# Fitting a minibinder to an EthD family reductase

This site on the EthD family reductase from Exilibacterium tricleocarpae posed a problem of mixed chemistry. Aliphatic and aromatic side chains from its strands and helices lay alongside glutamates and an arginine. A binder had to cover the nonpolar surface without stripping water from charged groups and leaving them unpaired.

The target sequence: MVRITTLYQNTEGAHFDFDYYVDTHLELIRQRMEGAGLVGMEVIKGMSNPDGSPAEHLCIFHIYFTTLEAGLRGIEQHGEEFAADIVNYTNIEPQVQIGAVVHRYTAS

The starting minibinder, 78 residues long: GLLKKKSRVRVPNLKKFERKIKRFAKRIKKFLGVDLEIEYEEDEKNPGWYYVEIEAETDDPEKLHLAVSAFLIQFEPL

In silico complex, binder last:
């Protein structure tokens, strides 16, 4: 299982529309990536740094795939559409990271 | 043996993205050992937009997929 992480840094003048992101952008991703090895998605709104300063990132997005190959096929087919929608929810240039999930625990 | 995979994105500002793509290719070679060939072609239907195509080449299928995924995600983020 792999995770692609998208980070939206909290810079001066940054804007992020969470309502559009959740209701429209993530729904678009779900509809296009369903059946492409999509395991899950989660959106994290920055609350604070531990010292009380504004959070380093306004938003952190995680998307999970069974394999990188499956996720890659879906991104090859639909990635232009996803990227074109970014302007509708933010002015932040996202940073991205690819990771392997080496352990996961979910409390019941 | 050697494996190859092509992928492409479309970008609106070739000067800005050309520099980023060349840097990306150098870093992929440095850190993954994957060779990337890069080609540019103007989108005739949308003047000012360019197709940027990479061809990745390596004998390691995991590194091949990682290099192509990194390219797509870097220039077409989710």

All structures and binding effects described here were predicted, not measured. Each candidate was made from the best design so far, called the reference, and compared with it.

## 1. R10K and E76R

Engineered into the starting design, R10K and E76R loosened predicted binding. Binder Arg10 had formed a salt bridge with target Glu80, while binder Glu76 lay against target Gly79, Glu80 and Ala83 and hydrogen-bonded to the Glu80 backbone. Reversing a negative charge so near another might have relieved repulsion, but the candidate had no reliable pose to show what happened instead.

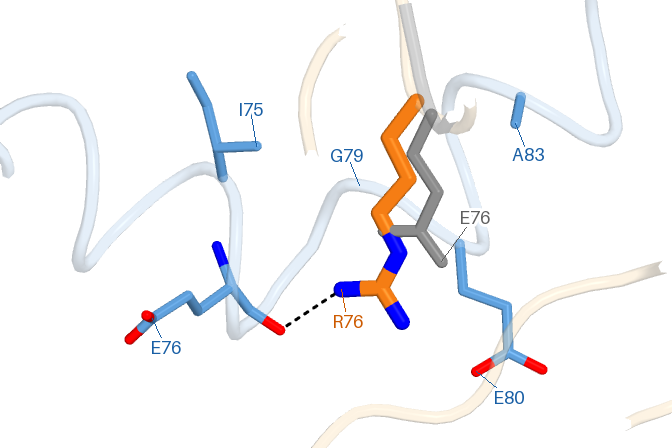
E76R, with the old side chain in gray, the new one in orange, and target Ile75, Glu76, Gly79, Glu80 and Ala83 in blue. These views use one predicted model apiece and draw its polar contacts as dashes; the text follows the consensus of the predictions, so the two can differ.

## 2. K20S and L66F

The complex bearing K20S and L66F was predicted to be looser than the reference complex. Lys20, in the binder's first helix, had paired with target Glu93, and Leu66, in its second, had rested on target Leu68 and Ile98. Serine could not supply the charge, and phenylalanine may have fitted the leucine's space poorly, though the new arrangement was too uncertain to check.

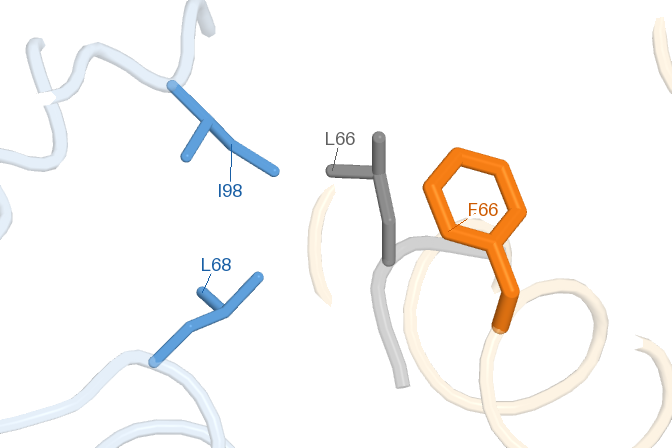
L66F beside target Leu68 and Ile98.

## 3. S7H and R10T

Carrying S7H and R10T, the design was computed to be a weaker binder than the reference. On the binder's first strand, Ser7 had only grazed target Glu76, whereas Arg10 had an ionic partner in target Glu80. Trading that arginine for a short, neutral threonine was a plausible cost, but no dependable complex emerged, and the histidine could also have contributed.

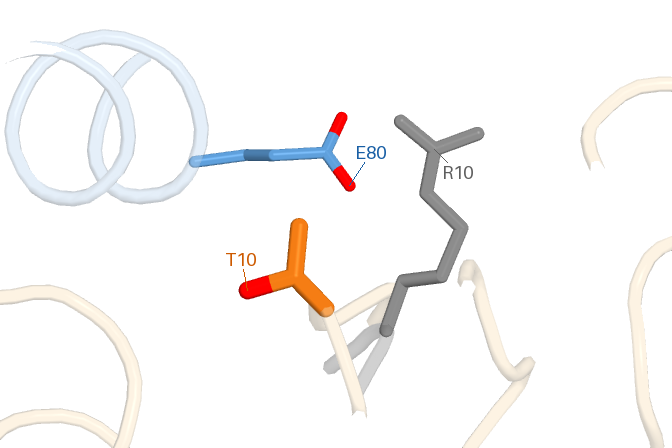
R10T near target Glu80, with the variant laid onto the earlier design's pose.

## 4. K5I and R10Y

It seemed from the predictions that K5I and R10Y left affinity lower. Binder Lys5 had used both parts of its side chain, the hydrocarbon stem suiting target Leu72 and the charged tip pairing with target Glu76. Isoleucine offered only hydrocarbon, and tyrosine removed the charge facing target Glu80. The strand probably matched this acidic surface less well, although the candidate could not be placed with confidence.

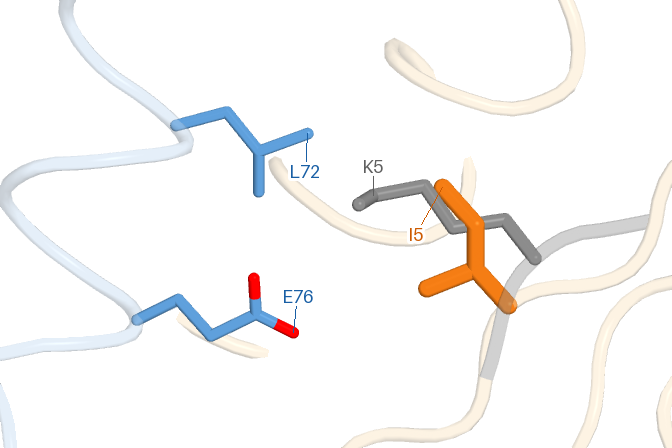
K5I with target Leu72 and Glu76.

## 5. A70L and I73L

The modelled grip of the A70L and I73L variant tightened. In the binder's second helix, Ala70 had scarcely reached target Ile98, and the longer leucine now packed against it. Binder Leu73 kept the isoleucine's partners, target Ile4, Ile75, Val96 and Ile98, and binder Leu78 gained contact with target Phe65.

Fuller nonpolar packing apparently outweighed the loss of binder Ser69's contact with target Leu68 and of binder Glu76's hydrogen bond to the target backbone. Neither mutation was tested alone, and both went forward in the new reference.

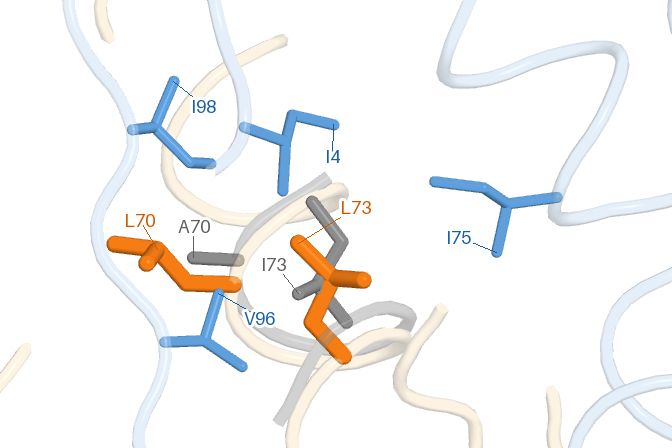
I73L and A70L against target Ile4, Ile75, Val96 and Ile98.

## 6. F31L and H65F

Introducing F31L and H65F greatly loosened predicted binding. Binder Phe31 had made no consistent contact with the target, so any effect there may have come through the binder's own fold. Binder His65 had lain against target Leu68 and Glu69, and a ring with no polar atoms was perhaps a poorer neighbour for the glutamate. No trustworthy pose was available to test either idea.

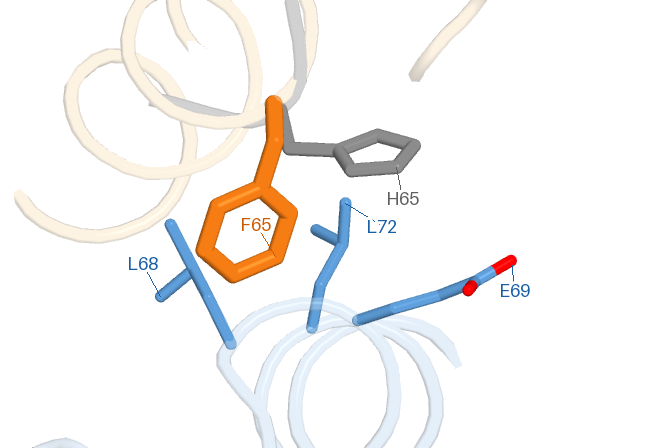
H65F near target Leu68, Glu69 and Leu72, with the variant superposed on the earlier design's pose.

## 7. V68A and L72F

With V68A and L72F, the complex was expected to be far looser than with the reference. Binder Val68 and Leu72 had both touched the target's own Leu72, and the binder leucine also reached target Ile75 and Glu76. Shrinking one side chain while enlarging the other may have spoiled the fit between the helices, but the new contacts could not be defined.

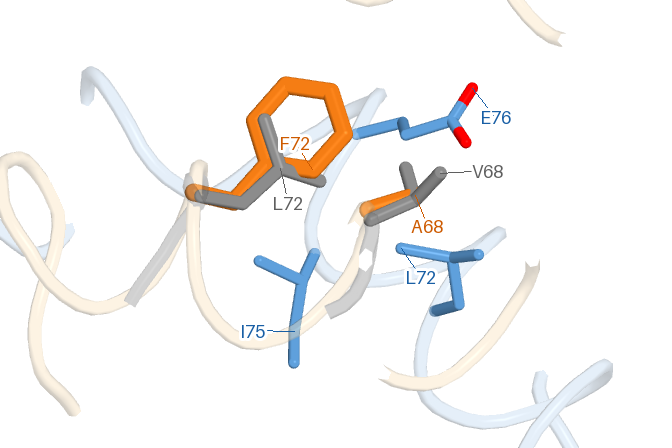
L72F and V68A opposite target Leu72, Ile75 and Glu76.

## 8. R27N and E76G

Carrying R27N and E76G, the candidate was predicted to be a stronger binder than the reference. Binder position 27 had no persistent target contact before or after. Glycine at binder position 76 gave up the glutamate's packing and merely brushed target Ala83, but it also removed a negative charge from beside target Glu80.

The binder shifted on the target. Its Arg8 gained a backbone hydrogen bond to target Glu80, its Val9 met target Ala83, and its Arg10 hydrogen-bonded to the backbone of target Ala84, leaving the Glu80 salt bridge. Binder Lys5 and His65 lost their packing against target Leu72 and Glu69, respectively. Less repulsion and a more pliable loop may have allowed the move, although the glycine's effect was not isolated. This candidate became the reference.

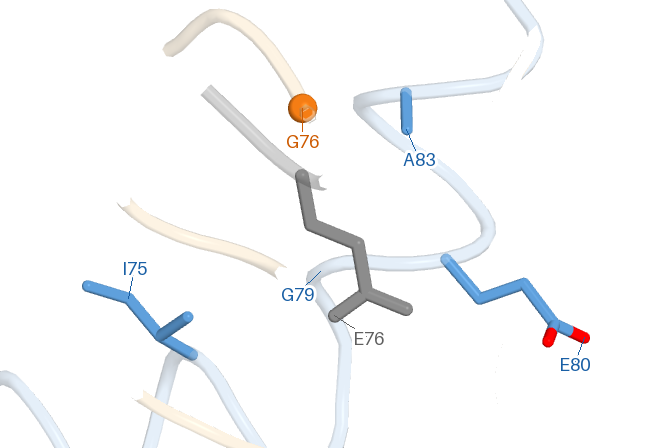
E76G with target Ile75, Gly79, Glu80 and Ala83.

## 9. N46M and H65Y

N46M and H65Y appeared to leave computed affinity lower. In the shifted pose, binder His65 had packed against target Leu72, Arg73 and Glu76 and hydrogen-bonded to the arginine and glutamate. Tyrosine kept the packing but lost those bonds, suggesting that histidine's compact arrangement of donor and acceptor suited the spot. Binder Met46 also hardly met target Val87, which the asparagine had leaned on, so either mutation could have been responsible.

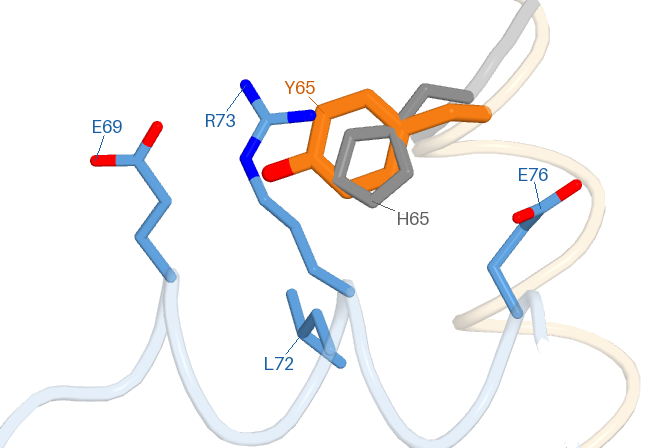
H65Y among target Glu69, Leu72, Arg73 and Glu76.

## 10. S69V and L78T

The predicted grip of the S69V and L78T variant loosened sharply. The binder's terminal Leu78 had nestled among target Ile29, Phe61 and Phe82, with a backbone hydrogen bond to target Tyr21. The smaller, polar threonine probably filled that pocket poorly. Valine, less suited to a helix than many nonpolar residues, may also have disturbed the place where binder Ser69 met target Leu72 and Glu76. No convincing binding mode was found.

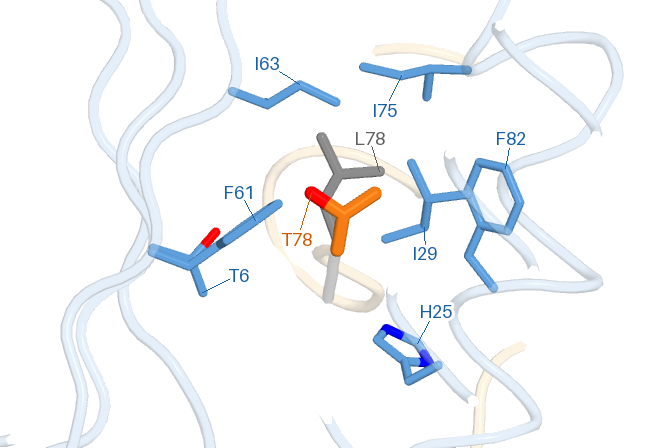
L78T amid target residues including His25, Ile29, Phe61, Ile75 and Phe82.

## 11. G76M and P77L

Built into the reference, G76M and P77L weakened modelled binding by a wide margin. Binder Pro77 had sat against target Ala83, Ile86 and Pro94, next to a glycine that made little contact. Glycine permits unusual backbone angles and proline restricts them, so replacing both may have undone the shape of the binder's tail. The candidate's position on the target remained unresolved.

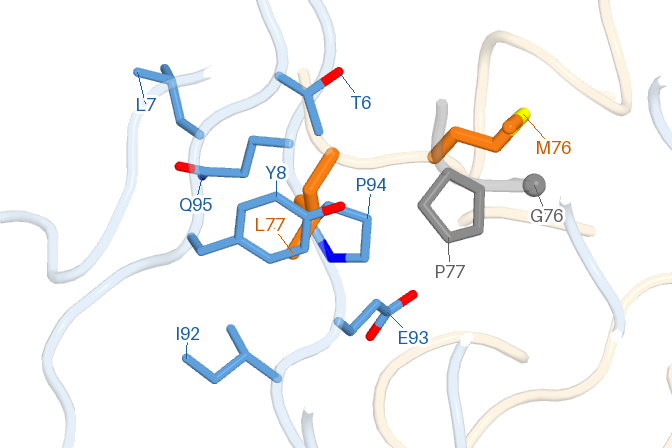
P77L and G76M laid onto the earlier design's pose, near target residues including Tyr8, Ile92, Glu93 and Pro94.

## 12. V68H and P77W

The complex bearing V68H and P77W was computed to be much looser than the reference complex. Locally there were gains: binder His68 hydrogen-bonded to target Glu76, and binder Trp77 kept target Ala83 and Ile86 while exchanging Pro94 for Ile29. However, binder Val9 lost target Ala83, and binder Arg10 lost its packing and hydrogen bond at target Ala84. The added bulk may have displaced the first strand, at a cost that new contacts did not repay.

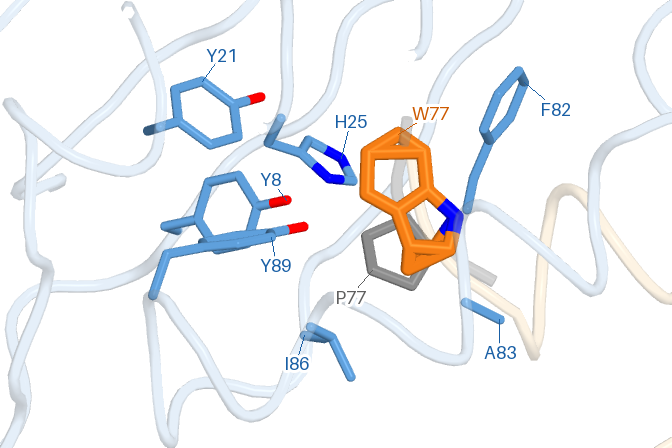
P77W among target residues including Tyr21, His25, Phe82, Ala83 and Ile86.

## 13. R8I and L72E

With R8I and L72E, the design was predicted to be a far weaker binder. Binder Leu72 had lain against target Ile75, Gly79 and Glu80, so a glutamate there would have faced nonpolar surface and a like charge. Binder Arg8 had bonded to target Glu80 through its backbone, which isoleucine could in principle also do. That made the glutamate the likelier cause, though no reliable pose supported the inference.

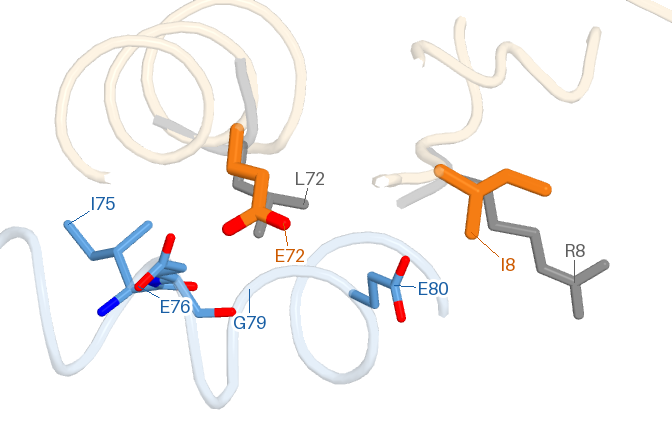
L72E and R8I with target Ile75, Glu76, Gly79 and Glu80.

## 14. R10Y and V68Y

By prediction, R10Y and V68Y left affinity much lower. Binder Tyr10 touched target Asn91 in place of the arginine's contacts with Ala84 and Val87, while binder Tyr68 only skimmed target Glu76, as valine had. Binder Arg8 lost its backbone hydrogen bond, Val9 lost its packing, and Lys5 moved its salt bridge from target Glu76 to Glu80. The strand seemed to have slipped along the target helix.

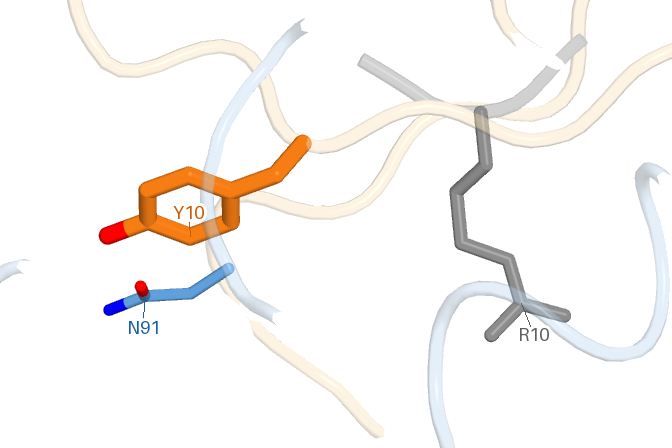
R10Y beside target Asn91, with the old binder laid onto the new pose.

## 15. N46V and L78Y

The computed grip of the N46V and L78Y variant tightened. Binder Val46 stayed against target Val87. Binder Tyr78 kept the leucine's contacts with target Tyr21, Ile29, Phe61 and Phe82, adding packing against Ile75 and a backbone hydrogen bond to Tyr8. Nearby, binder Pro77 gained packing with target His25 and Phe82, and binder Leu73 reached target Leu72, although binder Leu72 left target Glu80.

The larger ring plausibly seated the tail better in this aromatic pocket, but the valine's share could not be separated. Both mutations were carried into the new reference.

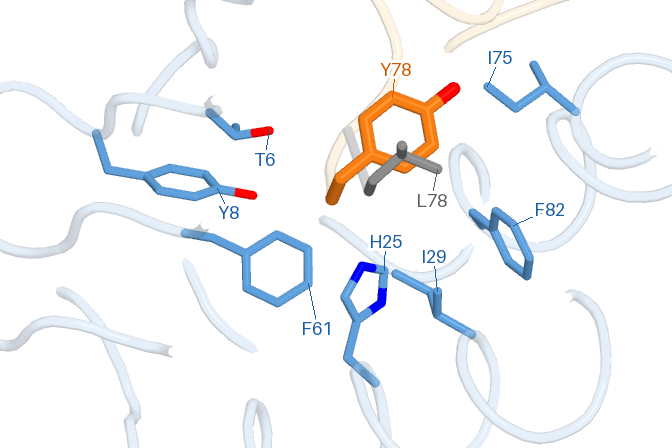
L78Y with target residues including Tyr8, Ile29, Phe61, Ile75 and Phe82.

## 16. L72Y and P77H

Engineered into that reference, L72Y and P77H severely loosened predicted binding. Binder Tyr72 lay on target Gly79 and Glu80, abandoning the leucine's contacts with Ile75 and Glu76. Binder His77 touched target Ile86 and Pro94, but lacked the proline's backbone hydrogen bond to His25 and its packing with His25, Phe82 and Ala83. Both rings may have been too large to sit as their predecessors had.

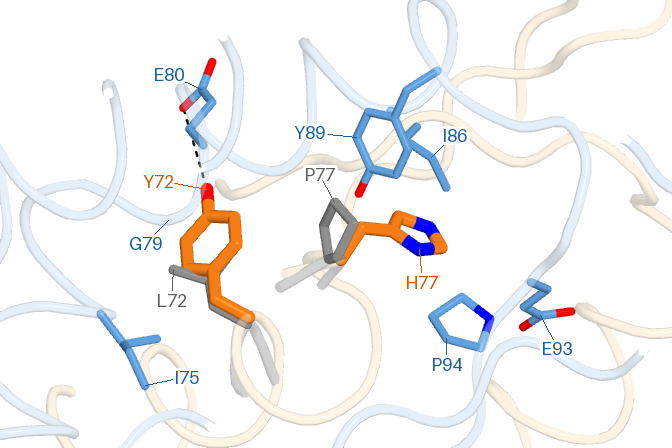
P77H and L72Y near target residues including Ile75, Gly79, Glu80, Ile86 and Pro94.

## 17. L72H and G76V

The complex bearing L72H and G76V was expected to be far looser than with the reference. Histidine put a polar ring where binder Leu72 had covered target Ile75, Glu76 and Gly79. Binder Gly76 had been just within reach of target Pro94 and Val96, and valine may have crowded them or strained the loop. Without a settled pose, both explanations stayed tentative.

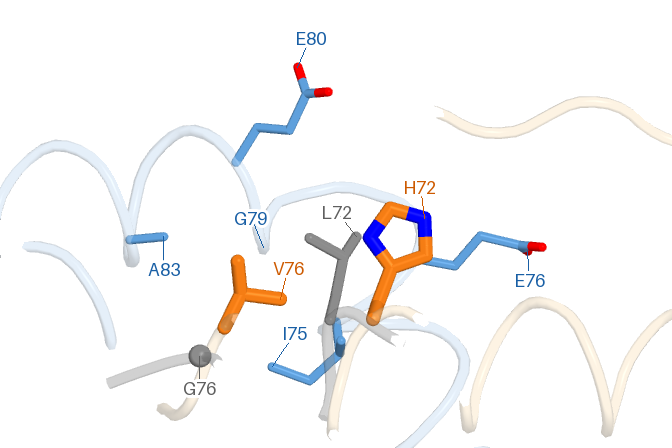
L72H and G76V with target Ile75, Glu76, Gly79, Glu80 and Ala83.

## 18. R8E and L70I

Carrying R8E and L70I, the candidate was modelled as a weaker binder than the reference. Binder Glu8 kept the backbone hydrogen bond to target Glu80, but lost the arginine's packing there and brought a like charge into the neighbourhood. Binder Ile70 made only glancing contact with target Leu72, against which leucine had packed. Either loss could have contributed.

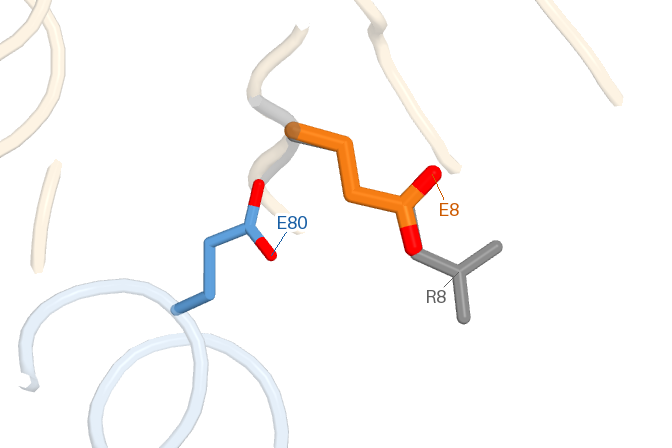
R8E beside target Glu80.

## What this target wanted from a binder

The best design was candidate 15, which combined R27N, N46V, A70L, I73L, E76G and L78Y and was predicted to bind far better than the start, in a confidently modelled pose.

Its sequence: GLLKKKSRVRVPNLKKFERKIKRFAKNIKKFLGVDLEIEYEEDEKVPGWYYVEIEAETDDPEKLHLAVSLFLLQFGPY

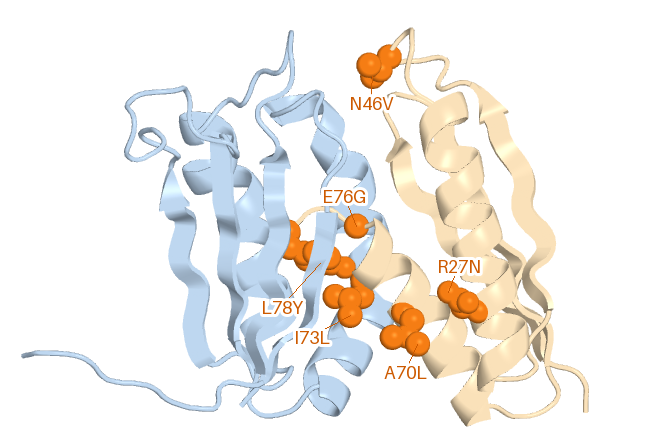
The whole final complex, with the target in pale blue, the binder in pale orange and the side chains that differ from the start as orange spheres.

Because mutations came in pairs, preferences at single positions remained inferences. The predictions favored a nonpolar face on the binder's second helix, with leucines at 70, 72 and 73 together covering target Leu72, Ile75, Ile4, Val96 and Ile98. In the binder's tail they favored glycine at 76, proline at 77 against target His25, Phe82 and Ile86, and a large aromatic side chain, tyrosine, at 78 among target Ile29, Phe61 and Phe82.

Around that core, the favored design kept polar partners. Binder His65 bonded to target Arg73 and Glu76, while binder Lys5, Lys20 and Glu62 paired with target Glu76, Glu93 and Arg73, respectively. Binder Arg8, Val9 and Arg10 held the first strand along the target from Glu80 to Val87.

The predictions argued against acidic side chains near target Glu80, rings or a carboxylate at binder position 72, bulk at 76 and 77, a small polar residue at 78, and replacement of binder Arg10 or His65. They also disfavored new local contacts gained at the expense of the first strand's seating.